# Fitting a helical minibinder around a phenylalanine of a PTS IIA subunit

A phenylalanine projecting from a helix formed the center of this binding site, with mostly nonpolar neighbors and a glutamate and a histidine at the edges. The target was the PTS lactose/cellobiose transporter subunit IIA of an unclassified Faecalibacterium. Every structure and binding outcome described here was predicted by computation, and none came from an experiment.

Target sequence: MDEKLLVTIFQIIGAAGSAKSNYMEAMAAAREGNFDEIDRLLKEGDDFYKEAHDIHIDLLGMQDSEEGLPTSLILIHAEDQMMSAEQTRMMAEEFIYLYKDKYGVKD

Starting binder, 63 residues: SREEEIQELARILRRRLHGIGVTKEDIELIVRALKRLSREVGMKPKFAYNVVLNAIEDVMRMQ

Structure prediction before any mutation:
């Protein structure tokens, strides 16, 4: 089992999780009518997502003979978490739009 | 301290992984990965612990 590969895969999961957490926080802020932090939260989330995506792309280019079933499953999990973060981002945009309209926020 | 927190989380992680049926060899590999996430990658120790534990729990459910 390649320990360095496992660490890299956990980095993807962690970064994707951080991206999703930021997007969830942005939606929660919008629900509460607090729009001051939303742009920062989305930006930070996007930075984390880019980190996960960049690591994932590099890893896929190198991964040819992955050993052990748990490592393969952990990589699949990392890909699922990236997709989950991406979907959360798309939902956050719609939720924020709706709450801005509800609260009459123009900018 | 940060190092004391890493060692405590490693001890807790070993116990949790054993409890869900992870093999001894895999437990030690995963614990080493946790420590490197905290020491080399700079991930906050509690966050790294949650990332690692949640991922392994999810993988074990898939099996």
């Amino acid at each position: 089992m390649d320990e360095k590969l496992l660490v890299t895969i956990f980095q993807i999961i962690g970064a994707a999780g951080s991206a999703k957490s930021n997007y969830m926080e942005a939606m929660a802020a919008a629900r509460e009518g607090n729009f001051d932090e939303i742009d920062r939260l989305l930006k930070e989330g996007d930075d984390f997502y880019k980190e996960a995506h960049d690591i994932h792309i590099d890893l896929l280019g190198m991964q040819d003979s992955e050993e052990g079933l748990p490592t393969s499953l952990i990589l699949i999990h990392a890909e699922d978490q990236m997709m989950s973060a991406e979907q959360t981002r798309m939902m956050a945009e719609e939720f924020i739009y709706l709450y801005k309209d509800k609260y009459g926020v123009k900018d | 301290s940060r190092e004391e927190e890493i060692q405590e989380l490693a001890r807790i992680l070993r116990r949790r992984l054993h409890g869900i049926g992870v093999t001894k060899e895999d437990i030690e590999l995963i614990v080493r990965a946790l420590k490197r996430l905290s020491r080399e990658v700079g991930m906050k120790p509690k966050f790294a612990y949650n990332v690692v534990l949640n991922a392994i729990e999810d993988v074990m459910r898939m099996q």

The binder met the target mainly through its second and third helices. Its Ala33, Leu37, Val51, Val52, Ala55 and Ile56 surrounded that phenylalanine, target Phe10. At one edge, binder Arg32 and Arg36 formed salt bridges with target Glu3, and at another, binder Asp58 hydrogen-bonded to target His77.

## Helix 2 and positions behind the binding face

Round 1 combined Arg32→Met and Leu37→Pro in the binder's helix 2 and was predicted to impair binding. Arg32 had paired with target Glu3, while Leu37 had rested against target Val7 and Phe10. The variant could not be placed reliably. Methionine cannot form a salt bridge and proline tends to break helices, so either could have been responsible. The starting design remained the running best.

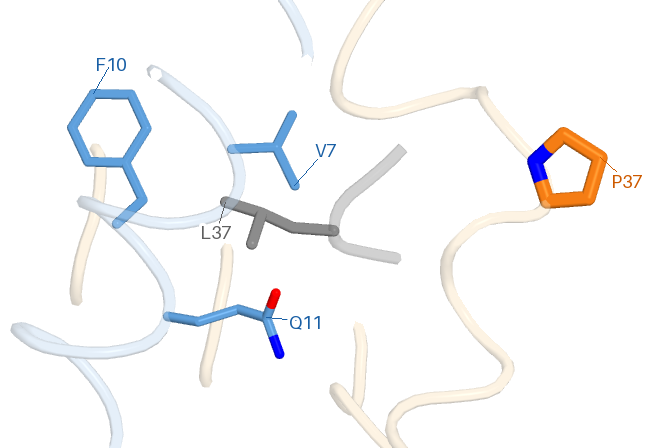
Leu37→Pro overlaid on the earlier design's pose, with the old side chain gray, the new one orange, and target Val7, Phe10 and Gln11 blue. Each close-up shows one of several predicted models, with close polar atoms joined by dashes; some don't hold up in repeat predictions, and the text doesn't count them.

Round 2 made Ile12→Glu in helix 1 with Tyr49→Phe and Asn50→Asp in helix 3, and predicted affinity stayed about the same. None of the original residues had consistently touched the target, which fitted that outcome, although the variant's position was uncertain. The changes were not kept.

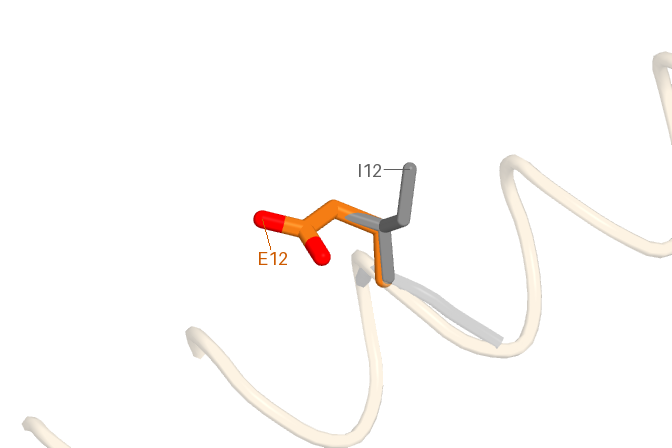
Ile12→Glu, with no target residue near enough to draw.

In round 3, Arg15→Glu, Ile30→Thr and Arg36→Thr were together predicted to stabilize the complex, and the variant became the running best. In helix 2, Thr36 replaced the arginine's salt bridge to target Glu3 with a hydrogen bond and still lay against target Val7. Threonine's hydroxyl and methyl groups plausibly suited this boundary between charged and nonpolar surface. Position 30 grazed target Leu6 before and after, and position 15 in helix 1 stayed clear of the target. The gain could not be assigned to any one change.

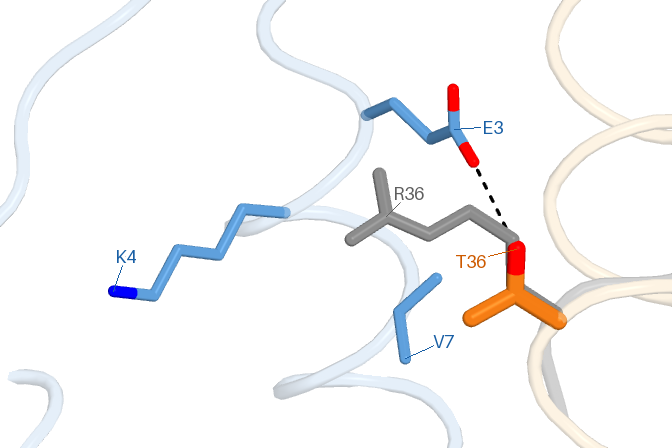
Arg36→Thr beside target Glu3, Lys4 and Val7.

## The Phe10 patch and its polar edges

Round 4 paired Asp26→Glu in helix 2 with Ala55→Ile in helix 3, and predicted affinity decreased. Asp26 had made no lasting contact, whereas Ala55 had sat directly against target Phe10. A branched isoleucine may have crowded the ring, but no dependable structure emerged to show this. Both changes were dropped.

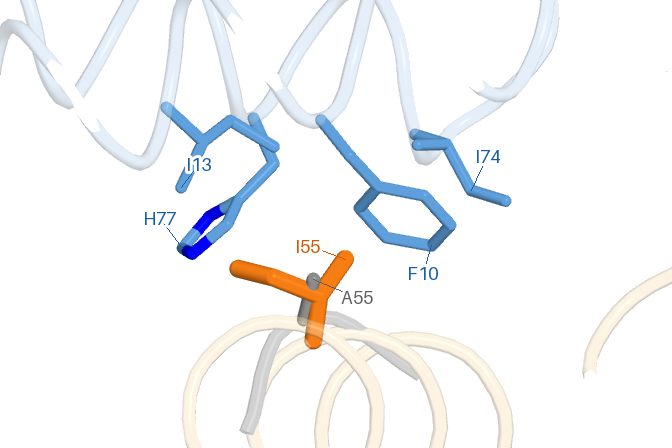
Ala55→Ile among target Phe10, Ile13, Ile74 and His77.

Arg32→Leu, alone in round 5, was predicted to destabilize the complex severely and was discarded. Leucine favors helices but has no charge to offer target Glu3, the arginine's partner. The variant's placement was unresolved, so the loss of that salt bridge was a likely explanation only.

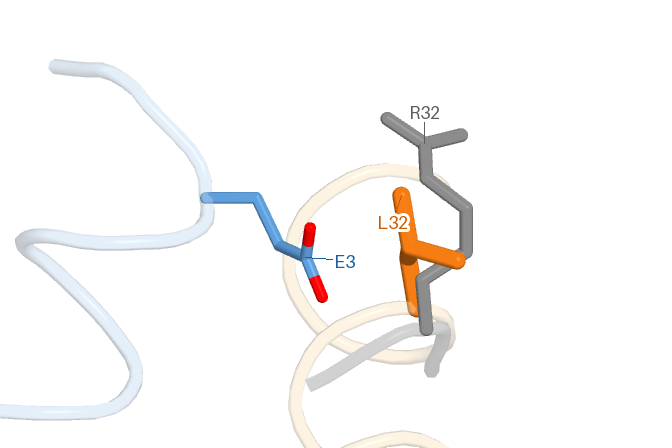
Arg32→Leu next to target Glu3.

Round 6 tried Tyr49→Phe by itself, which was predicted to impair binding. This helix 3 tyrosine had no regular partner on the target, and the variant had no reliable placement, so contacts did not explain the cost of removing its hydroxyl. The same change had been part of a neutral set in round 2, on a different background. Tyr49 stayed.

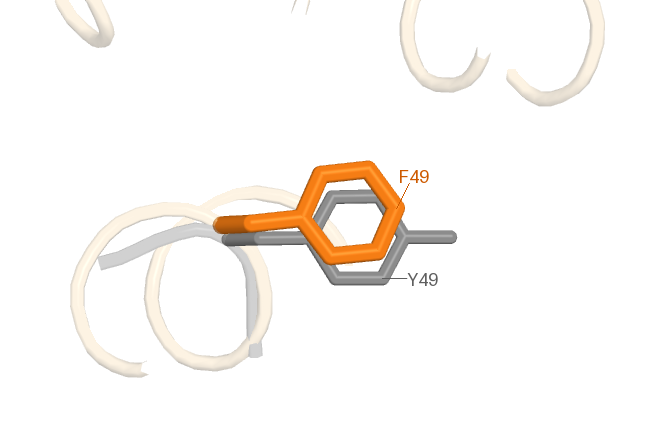
Tyr49→Phe, with no target residue within drawing range.

With Gln63→His in round 7, predicted affinity decreased. The glutamine, in the binder's C-terminal tail, had leaned on target Leu73. A rigid imidazole ring may have fitted there less easily than a flexible amide side chain, though the new contacts could not be established. The running best was unchanged.

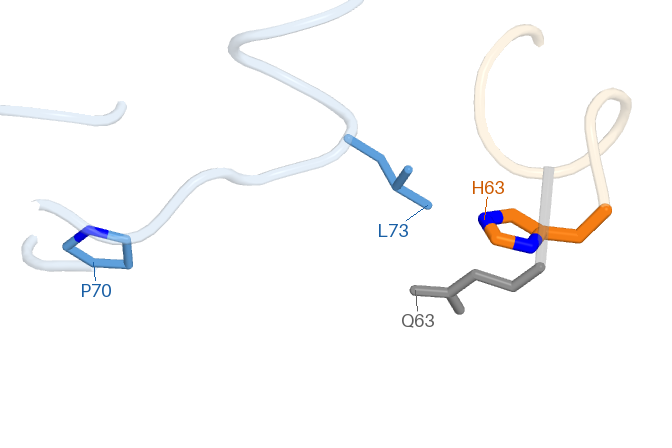
Gln63→His near target Pro70 and Leu73.

## Along the two contact helices

Round 8 introduced Lys35→Leu in helix 2 and Met60→Lys in helix 3, a pair predicted to improve binding. Both entered the running best. Neither position engaged the target consistently before or after, so contacts offered no explanation. The redistribution of charged and nonpolar side chains may have steadied the binder's own helices, but the two effects were not separated.

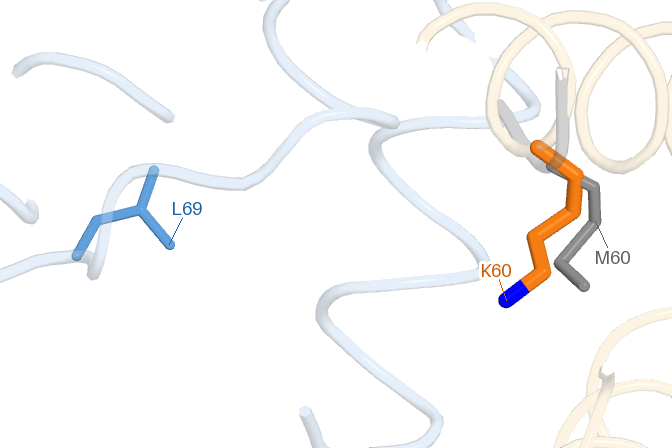
Met60→Lys with target Leu69.

In round 9, Ser38→Ala in helix 2 sharply decreased predicted affinity and was rejected. The serine had no persistent contact with the target, and the variant could not be positioned with confidence. Alanine usually suits a helix, so neither contacts nor helix preference accounted for so large a loss.

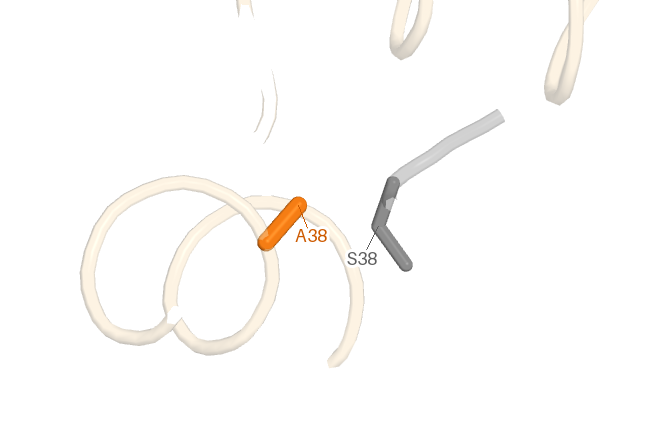
Ser38→Ala superimposed on the earlier design's pose, with no target residue close enough to show.

Round 10 made Leu29→Ile, also in helix 2, and was predicted to impair binding greatly. Leu29 had nestled against Met1, Glu3 and Leu6 at the target's N-terminus. Isoleucine has the same composition but branches closer to the backbone, which may have spoiled that fit or strained the helix. No trustworthy model of the variant was available to check this, and leucine was retained.

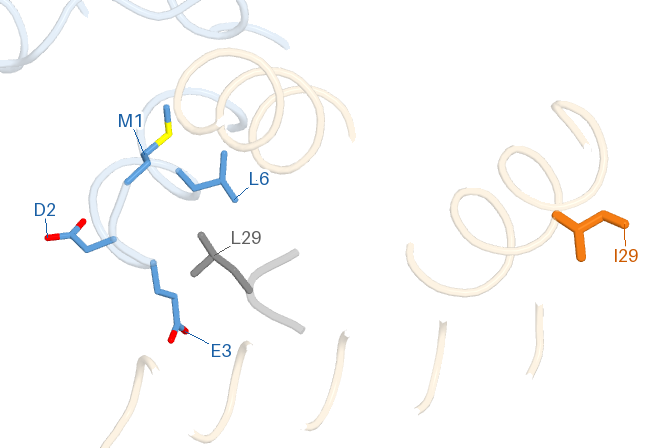
Leu29→Ile laid over the earlier design's pose, with target Met1, Asp2, Glu3 and Leu6.

## The supporting scaffold and the His77 side

Arg16→Lys in helix 1, the only change in round 11, increased predicted affinity and joined the running best. It preserved the positive charge while replacing a guanidinium group with a smaller amine. Neither residue held a contact with the target, so the benefit belonged to this change but had no visible cause at the interface.

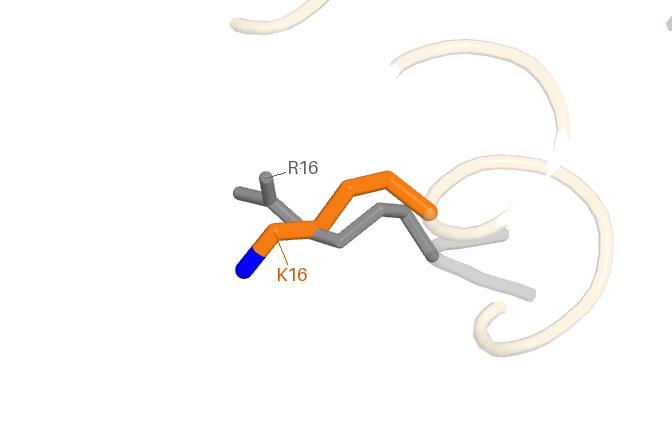
Arg16→Lys, with no target residue near enough to appear.

Round 12 tested Ala55→Tyr in helix 3, which was predicted to destabilize the complex strongly. Where alanine had touched only target Phe10, tyrosine also reached target Leu73, Ile74 and His77 and hydrogen-bonded to the backbone of Ile74. Elsewhere, however, binder Asp58 lost its hydrogen bond to target His77, binder Val51 left target Gly14, and binder Val59 left target Leu73. The large ring apparently made its own contacts by displacing its neighbors. Ala55 was kept.

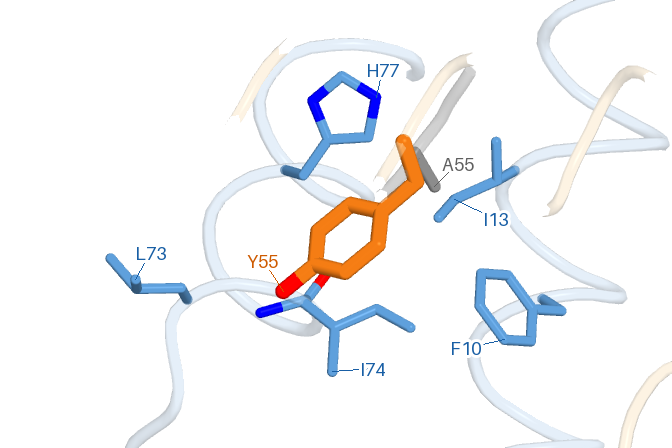
Ala55→Tyr amid target Phe10, Ile13, Leu73, Ile74 and His77.

In round 13, Thr23→Pro in the loop before helix 2 was predicted to improve binding, giving a new running best. Position 23 stayed off the interface, yet binder Ile56 regained the contact with target Phe10 that it had in the starting design, and binder Val59 now met target His77. Proline restricts the backbone, and a stiffer loop may have helped seat the helices against the target.

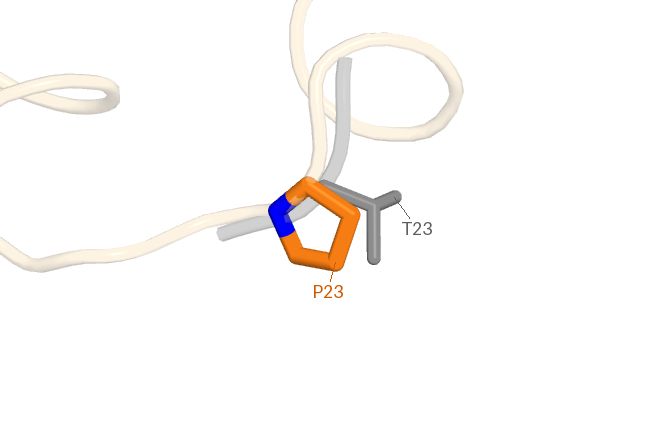
Thr23→Pro, with no target residue in drawing distance.

## The Glu3 and Leu6 end, and helix 1 behind it

Round 14 applied Arg32→Met alone, and predicted affinity decreased steeply. The arginine had still been salt-bridged to target Glu3, while the variant gave no credible bound arrangement. Both branched leucine and flexible methionine had now been costly here, suggesting that this position needed the charge pairing more than nonpolar bulk. Arg32 remained.

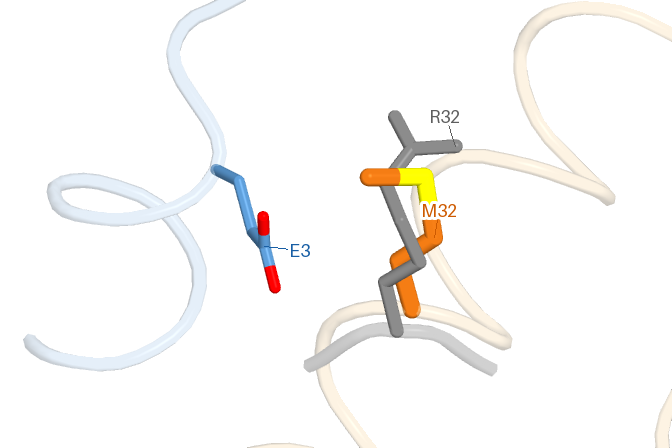
Arg32→Met beside target Glu3.

Round 15 combined Arg11→Thr in helix 1 with the reversal Thr30→Ile in helix 2 and was predicted to impair binding severely. Position 11 had no stable target contact in either form. Thr30 had brushed target Leu6 and Phe10, whereas isoleucine brushed only Leu6, and binder Ile56 picked up a contact with target Ile74. These small shifts did not explain the size of the loss or identify the change responsible. Neither was adopted.

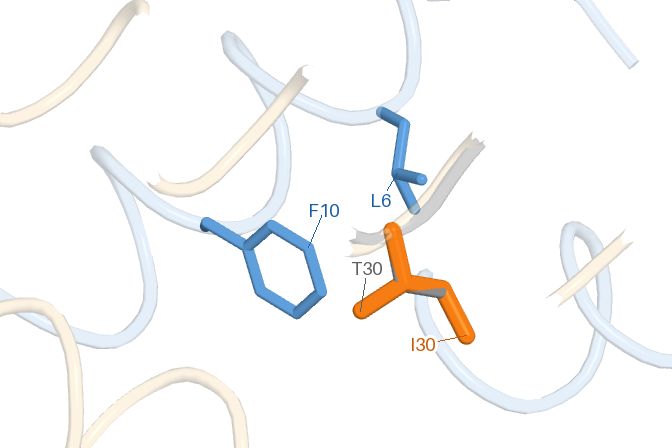
Thr30→Ile near target Leu6 and Phe10.

In round 16, Arg11→Asp, Ser38→Ala and Glu57→Gln, one in each helix, left predicted affinity essentially unchanged, and the running best stood. None of these positions held onto the target before or after. Ser38→Ala had been very costly alone in round 9, so its effect seemed to depend on context, either the accompanying changes or those adopted in between.

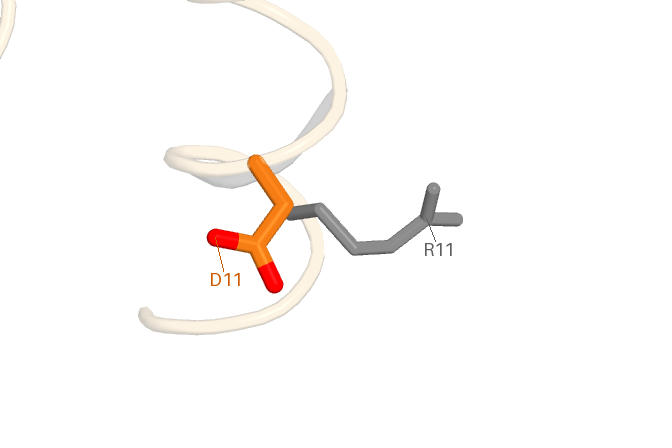
Arg11→Asp, with no target residue close enough to include.

Round 17 brought together Leu29→Ile, Ala33→Pro and Phe47→Met, which were predicted to destabilize the complex greatly. In helix 2, Leu29 had contacted target Glu3 and Leu6, and Ala33 had fitted against target Leu6 and Phe10. In helix 3, Phe47 had covered target Gly14. The variant could not be placed reliably and was dropped. A mid-helix proline was a plausible cause, but Leu29→Ile had already been harmful alone, and the share of Phe47→Met was unknown.

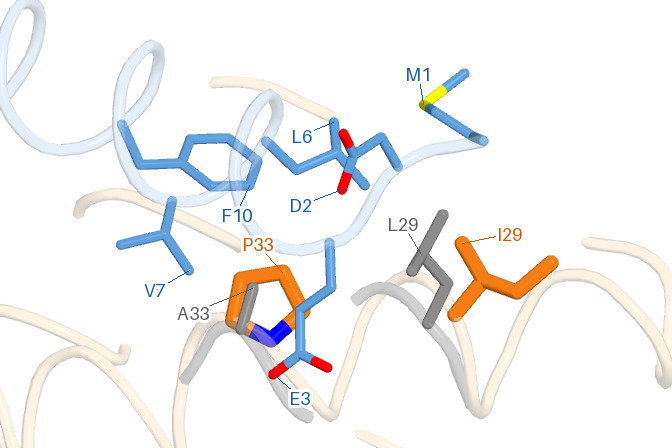
Ala33→Pro and Leu29→Ile facing target Met1, Asp2, Glu3, Leu6, Val7 and Phe10.

Round 18 reversed two charges, with Glu8→Arg in helix 1 and Lys24→Asp in helix 2, and made no appreciable difference to predicted binding. Both positions stayed out of regular contact with the target, consistent with tolerant sites, although opposing effects could have canceled. The changes were set aside.

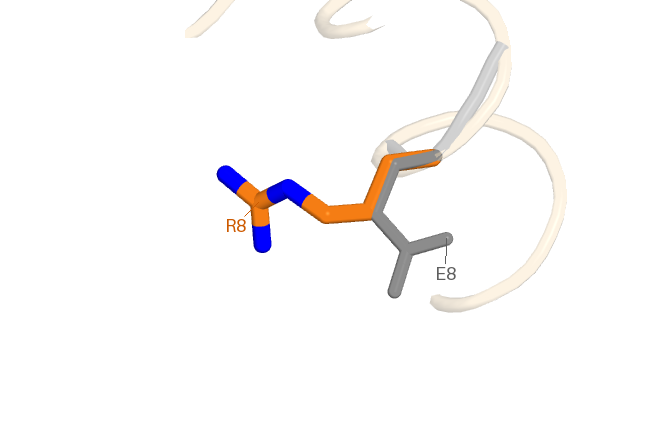
Glu8→Arg, with no target residue near enough to display.

## The interface as a whole

The best design overall was the one from round 13, whose predicted affinity was far higher than that of the start. It carried Arg15→Glu, Arg16→Lys, Thr23→Pro, Ile30→Thr, Lys35→Leu, Arg36→Thr and Met60→Lys, and its interface was modelled with confidence.

Final binder sequence: SREEEIQELARILREKLHGIGVPKEDIELTVRALLTLSREVGMKPKFAYNVVLNAIEDVKRMQ

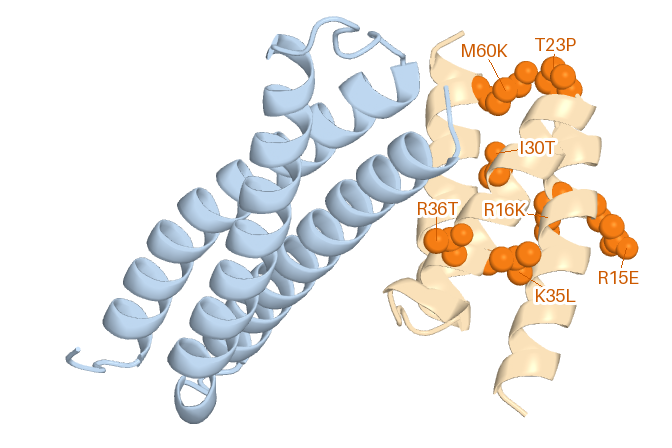
The whole final complex, with the target pale blue, the binder pale orange, and side chains that differ from the start as orange spheres.

The predictions favored a close nonpolar enclosure for target Phe10, built from small alanines at binder positions 33 and 55 and the aliphatic Leu37, Val51, Val52 and Ile56. Beside it, binder Phe47 and Val51 covered target Gly14, and binder Val41 met target Gln11. On the neighboring target helix, His77 hydrogen-bonded with binder Asp58 and touched binder Val59 and Met62, while target Leu73 lay against binder Val59 and Gln63. Several of these positions were never varied, so their roles rested on the modelled structure alone.

At target Glu3, the predictions favored a positively charged arginine at binder position 32, with leucine at position 29 also reaching target Leu6. Threonines at positions 30 and 36 belonged to a favorable combination, with Thr36 supplying a hydrogen bond. Away from the interface, Lys16 and the loop residue Pro23 each helped on their own, and Leu35 and Lys60 helped as a pair.

The predictions disfavored nonpolar replacements for binder Arg32, isoleucine at position 29, histidine at position 63, and a bulky ring at position 55, even one that added contacts. Proline within helix 2 appeared only in combinations predicted to impair binding. Small changes at binder Ser38 and Tyr49 were costly when made alone, so even positions with no target contact needed checking in the sequence that would carry them.